# Designing a minibinder against a DUF86 protein

How does a small protein grip a surface where greasy and polar groups lie side by side? On the DUF86 domain-containing protein from Ottowia oryzae, the site spans two helical stretches and the loop between them, mixing tryptophan, proline and valine with glutamines and charged residues. A binder has to cover the nonpolar parts while compensating any polar group it takes out of water.

Target sequence: MNFGRPEAYSIAPTAHILQKARDALAREDFDAAVIWSATAVEVAYVNKRIELEALDPDEGLSMVEVIKGRQELLEKIKTLAKLAGTNVGRCRHWQDLEPALNWRNRVIHRGTSVVPQTARQVLDTAEGVCEFIHGLQRPAQPANPAPATDPGGA

Starting binder, 80 residues: MKELIKELFSNISKEDAEKVAKDKPGEYRFIYQTLKDLFQSKNPEEQLIQLHEEAKDDPEFSAIVFLAASNAAEDLEKEQ

A model of the two together, with the target as the first chain:
Amino acid sequence: MNFGRPEAYSIAPTAHILQKARDALAREDFDAAVIWSATAVEVAYVNKRIELEALDPDEGLSMVEVIKGRQELLEKIKTLAKLAGTNVGRCRHWQDLEPALNWRNRVIHRGTSVVPQTARQVLDTAEGVCEFIHGLQRPAQPANPAPATDPGGA
Amino acid sequence: MKELIKELFSNISKEDAEKVAKDKPGEYRFIYQTLKDLFQSKNPEEQLIQLHEEAKDDPEFSAIVFLAASNAAEDLEKEQ
């Protein structure tokens, strides 16, 4: 049963945003592919942060508005990985994320179409980072084992 | 292709470009891979000119593109 969760209210699913990036690439809208790719990483972060910290979805929308720069996003993903008991060294294409976000900034500032190879590389990077974020889970906590059983039973 | 790279980036010394790339190795590596793929594509000279137009107002970006293009062209020549 998956109803009653904040999923009925959603910041766009990461898969939907990635599909927008793929569709843009397929129609040779390379600037849009870069923009949607970067957005997918941001949305993946916000959705996973909400999931792992059991946040209200309205707080998630506020977090999207707060992510204002590429360095802030990189640090936030590093922190999220630590919360999940891992690190970004396990993220395929992690070292490519900052250059890919630099391209998003150039596209927004310049408005000039990027070459197709750039758009493909940015999308590949976003897919790898989004896959890593999607796989993050709370580690088994040595927290109090008692609280998880009593309130649900009533 | 080497001659076009020299023409487009004639205002950038290789020594200065190497300093910039050392400071930003992730950016260099990303752009190097883009250029290897670009040079094996359909219209590599036209696309390099386009990338140069993107970079020419950003000295650090131009330096990285210059070095990455030079090295990618050299490396692809050796693979033949």

All structures and binding effects here are computed, not measured.

## Helix 3 and its surroundings

The first trial is L38E, in the binder's helix 3, where leucine only grazes target V115 and Q117. The binder shows a large predicted loss in affinity relative to the starting design. No reliable pose emerges; perhaps a carboxylate is costly to desolvate beside V115.

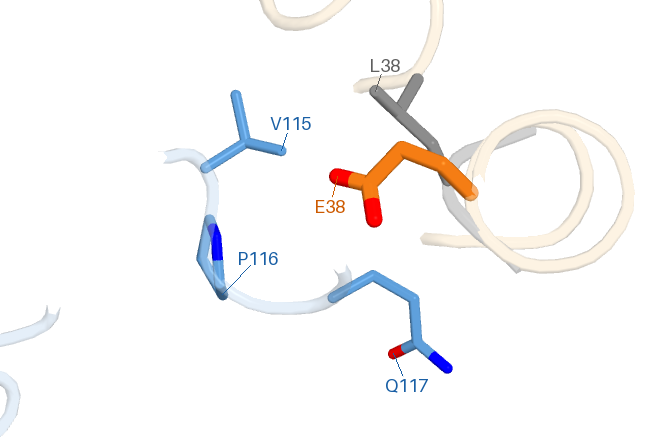
L38E near target V115, P116 and Q117, with the old side chain gray, the new one orange and target residues blue. Dashes in these pictures mark polar contacts in a single prediction; only those that persist from model to model count as bonds in the text.

G26S replaces a helix 3 glycine that just brushes target P99. With this change, the binder is predicted to bind better. Serine rests against P99, plausibly filling a small gap, while binder L38, S41 and Q47 engage target Q117. G26S is carried forward.

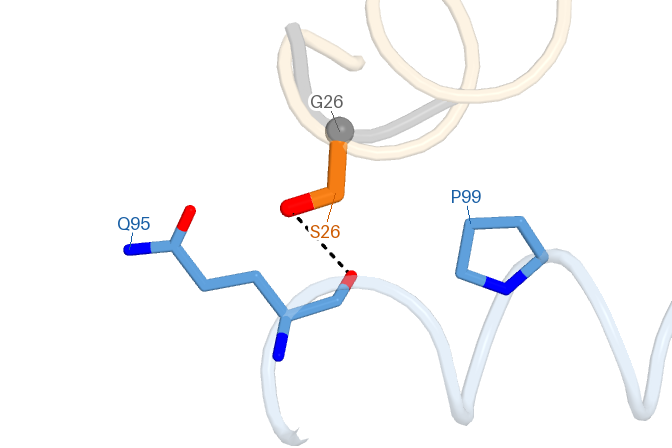
G26S beside target Q95 and P99.

F30H alters a binder ring that lies against target D96, P99, A100, W103, Q121 and V122, with a backbone hydrogen bond to Q121. This variant is computed to bind far more weakly than the best design so far. It has no dependable pose. The smaller, polar histidine probably suits this largely hydrophobic hollow poorly.

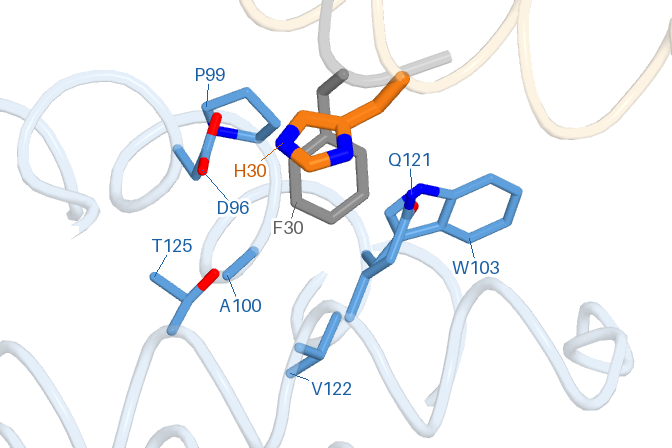
F30H among target D96, P99, A100, W103, Q121 and V122.

A55L enlarges a helix 4 alanine with no consistent target contact. The variant is predicted to be a much worse binder, and its placement is uncertain. The contacts offer no explanation, though leucine might crowd the binder's own fold.

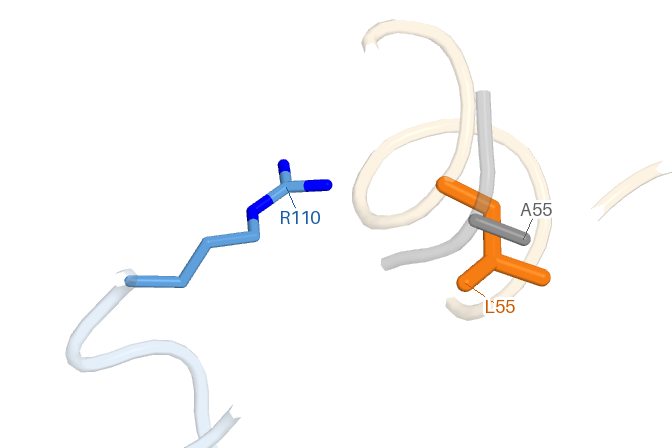
A55L near target R110, with the variant laid onto the earlier design's pose.

I31N changes a helix 3 isoleucine that leans on target W103. The binder shows a predicted gain in affinity over the best design so far. Asparagine hardly reaches W103, so the contacts do not account for the gain. I31N is kept.

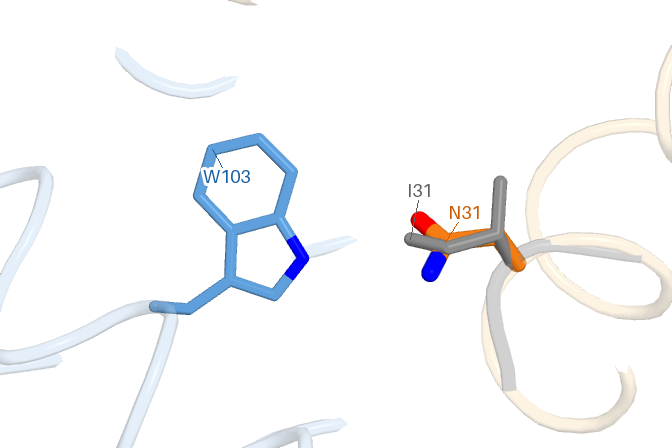
I31N beside target W103.

Q33S shortens a binder glutamine lying against target Q121. With serine here, the binder is expected to bind worse. Little contact with Q121 survives, suggesting that the position needs reach. Q33 stays.

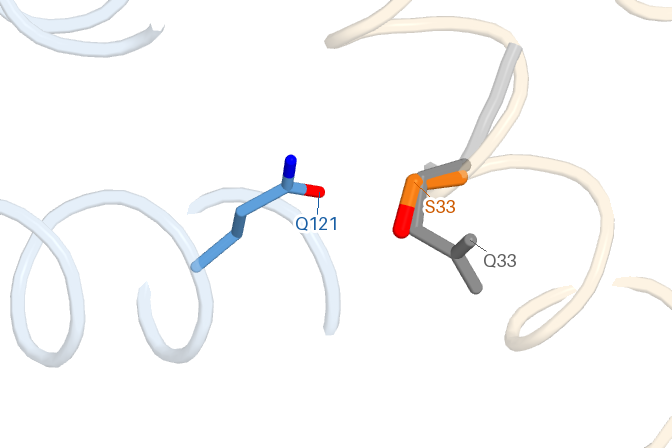
Q33S beside target Q121.

## The charged edges and helix 4

E27M replaces a helix 3 glutamate that touches target P99, hydrogen-bonds to N102 and forms a salt bridge with R106. This binder is modelled as binding far more weakly. Methionine contacts P99 and N102 but supplies neither polar bond, the likely cost. New salt bridges from binder D57 to target R110 and binder D58 to target R106 do not compensate.

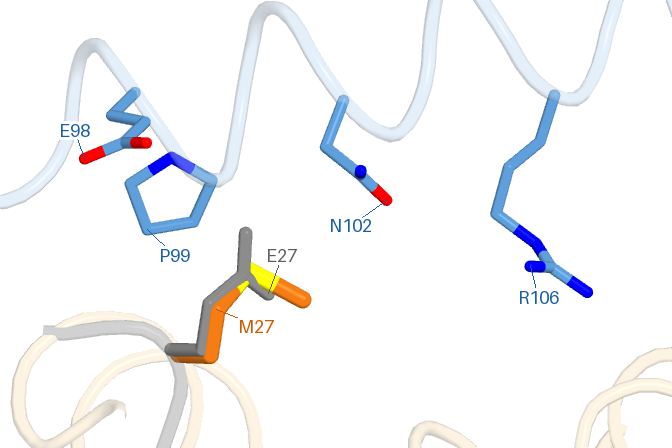
E27M near target E98, P99, N102 and R106.

D37N/L51I/E54R changes binder residues that contact target Q117, W103 and T112, respectively. The variant is predicted to be a far worse binder, with no trustworthy pose. Arginine could be repelled by the nearby target R110, but none of the changes is tested alone.

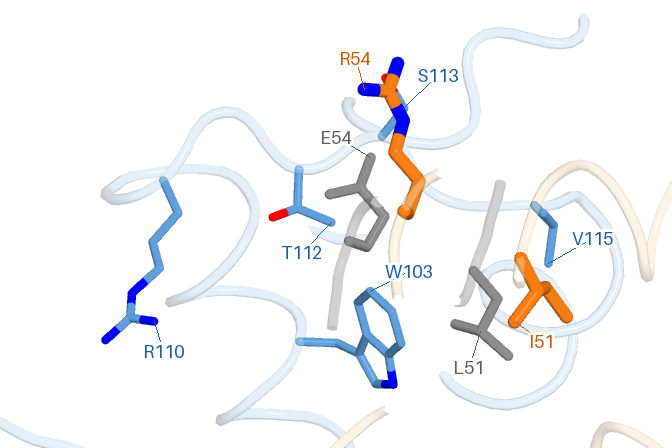
E54R and L51I near target W103, R110, T112, S113 and V115.

Q33R lengthens the binder side chain resting on target Q121. The binder shows roughly the same predicted affinity as the best design so far. Arginine keeps that contact and forms a salt bridge with target D96, while binder E54 gains a hydrogen bond to the target's S113 backbone. Desolvation may offset these additions. Q33R is not adopted in this trial.

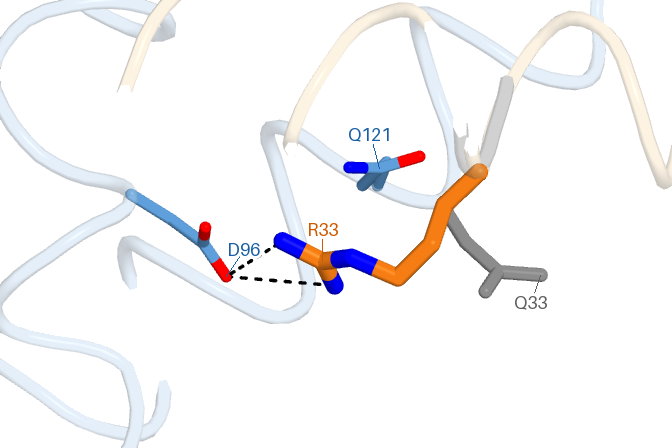
Q33R with target D96 and Q121.

D58E extends an aspartate in a binder loop that has no lasting contact with the target. With this change, the binder is predicted to bind better. Glutamate lies against target R106 and R110 and forms salt bridges with both. The charge is unchanged, so the extra methylene probably brings it within range. D58E is carried forward.

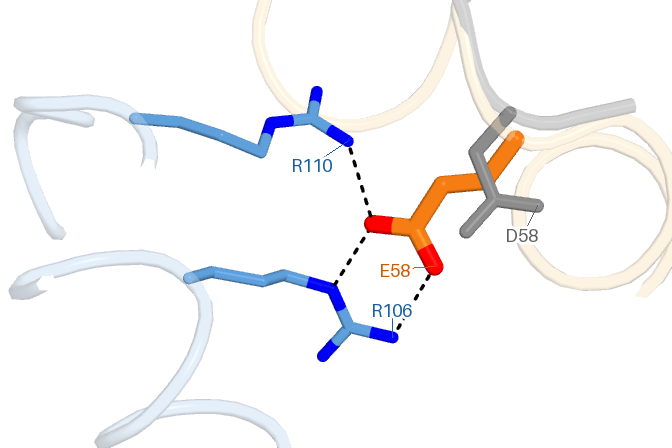
D58E with target R106 and R110.

## Along the face of helix 3

L38E is tried in the present background, where binder L38 sits against target Q117. This variant is computed to bind far more weakly than the best design so far. Glutamate only skims target V115 and Q117, and the hydrogen bonds from binder F30 and T34 to target Q121 disappear. A charge here seems to unsettle the neighbouring turns of the helix.

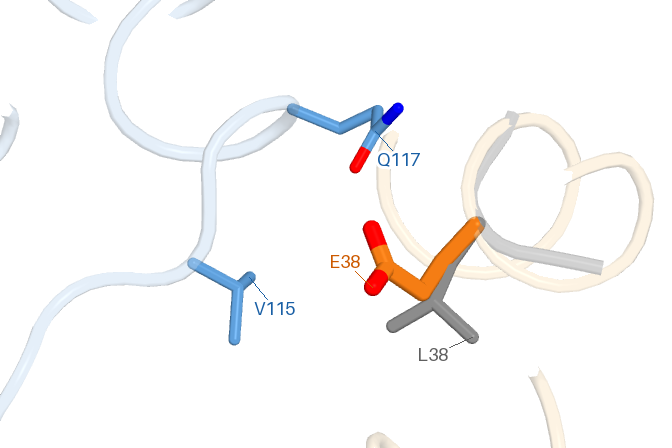
L38E beside target V115 and Q117.

F30V/T34E/L38N changes the binder's ring in the hollow by target W103, the threonine that touches target Q117 and hydrogen-bonds to Q121, and the leucine against Q117. The variant is predicted to be a much worse binder and cannot be placed reliably. Valine would probably leave the hollow underfilled, but any of these changes could contribute.

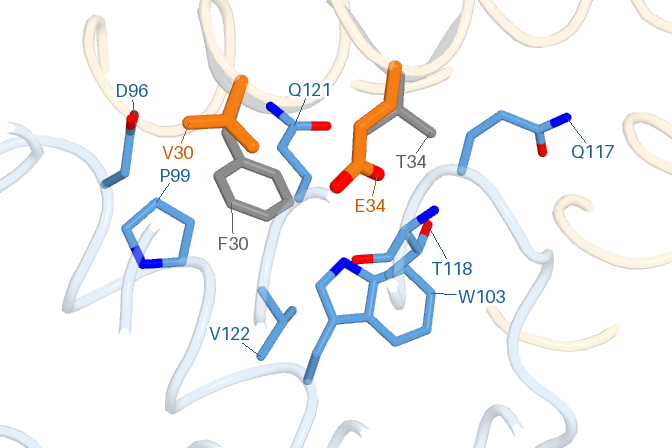
F30V and T34E near target P99, W103, Q117 and Q121, with the variant laid onto the earlier design's pose.

E27Q neutralizes the binder glutamate, which now touches target P99 and hydrogen-bonds to N102 without bridging to R106. The binder shows a large predicted loss in affinity. Glutamine keeps the P99 contact but not the N102 bond; the links from binder Q47 to target Q117 and binder E58 to target R110 also go. Since both glutamine and methionine fall short, the carboxylate itself appears to matter.

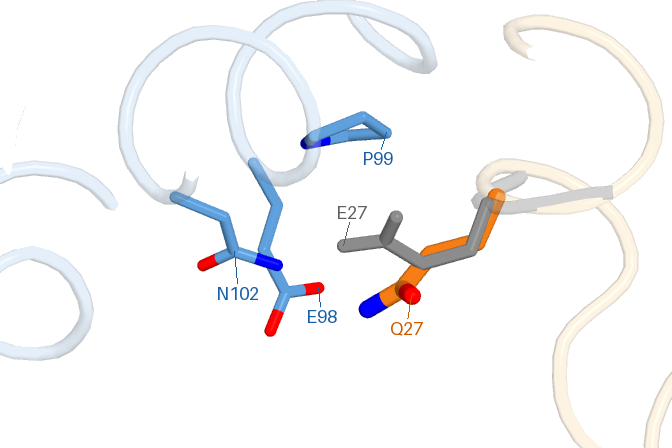
E27Q near target E98, P99 and N102.

## Across the site, from target Q117 to R106

Q33R/L38V/Q47Y changes the binder glutamine against target Q121, the leucine against Q117, and a helix 4 glutamine that hydrogen-bonds to Q117. With these changes, the binder is predicted to bind better. R33 pairs with target D96 and still touches Q121, V38 keeps the Q117 contact, and Y47 spreads over target V115, P116 and Q117. Binder L51 also gains contact with V115. Broader nonpolar coverage is a plausible reason, as Q33R alone made little difference earlier, but neither Q47Y nor L38V is isolated. All three are kept.

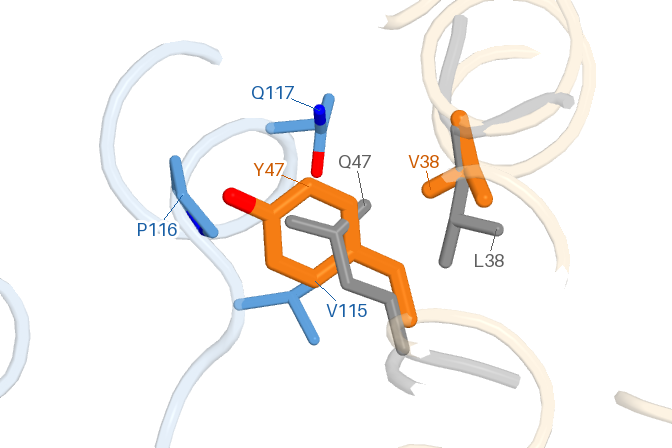
Q47Y and L38V beside target V115, P116 and Q117.

E27V/R33T/T34S shortens or trims the binder glutamate at target P99 and N102, the arginine at D96 and Q121, and the threonine at Q117, T118 and Q121. This binder is modelled as binding far more weakly, with no credible pose. Losing the carboxylate and the reach at position 33 fits earlier trials, though the effects cannot be separated.

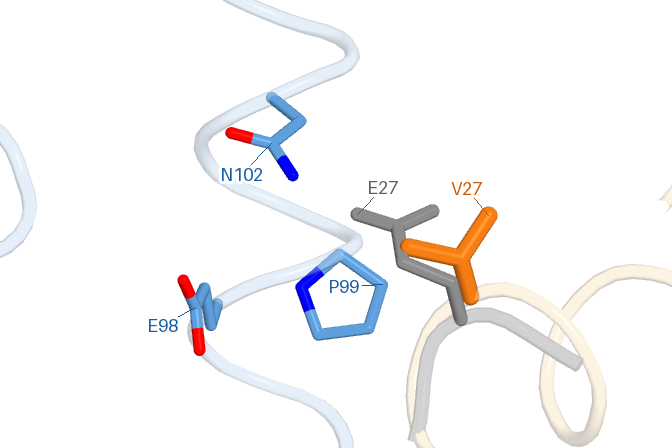
E27V near target E98, P99 and N102, with the variant laid onto the earlier design's pose.

R33N/V38S/F61D replaces the binder arginine at target D96 and Q121, the valine against Q117, and a helix 5 phenylalanine against W103 and R106. The variant is predicted to be a far worse binder than the best design so far. N33 scarcely reaches Q121, while S38 touches and hydrogen-bonds to Q117. Binder D61 and E27 form salt bridges with target R106, which E58 leaves. The acids may simply compete for one arginine while W103 loses its aromatic partner, but no single change can be blamed.

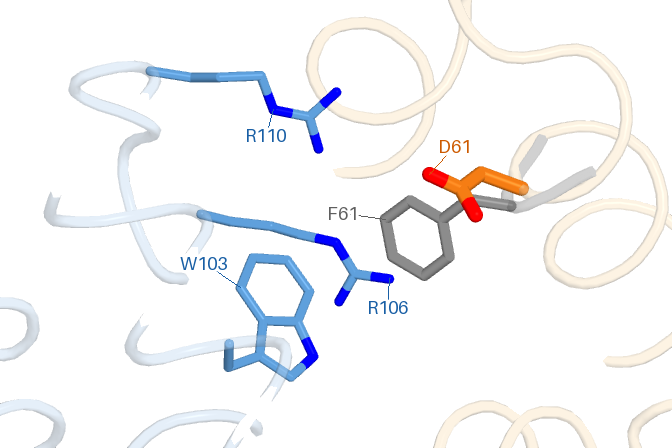
F61D near target W103, R106 and R110.

## What this target wants

The best design overall carries G26S/I31N/Q33R/L38V/Q47Y/D58E. It is predicted to bind far better than the starting design, and its interface is modelled with confidence.

Final binder: MKELIKELFSNISKEDAEKVAKDKPSEYRFNYRTLKDVFQSKNPEEYLIQLHEEAKDEPEFSAIVFLAASNAAEDLEKEQ

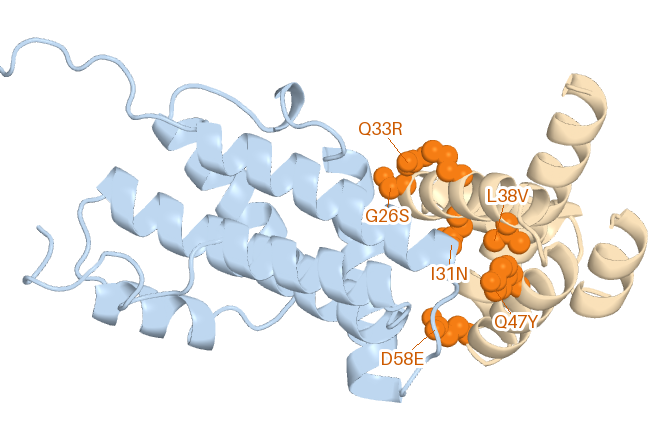
The final complex, with the target pale blue, the binder pale orange and side chains that differ from the start as orange spheres.

The predictions favor a nonpolar centre with precisely placed polar groups around it. Binder F30 fills the hollow formed by target P99, A100, W103 and V122, while binder L51 and F61 also cover W103. Binder T34 hydrogen-bonds to target Q121. Near target V115, P116 and Q117, the favored combination is a nonpolar residue at binder position 38 and a tyrosine at 47.

At the edges, the predictions favor serine at binder position 26 against target P99, glutamate at 27 for target N102, and glutamate at 58 to reach target R106 and R110. Position 33 suits a long side chain, glutamine or arginine, against target Q121. Asparagine is preferred to isoleucine at 31, for reasons that remain unclear.

The changes to avoid, by these predictions, are a smaller or more polar residue at binder position 30, an acid at 38, a neutral residue at 27, a short side chain at 33 and added bulk at 55. A new salt bridge is not enough on its own: several variants gain one with no improvement in predicted affinity.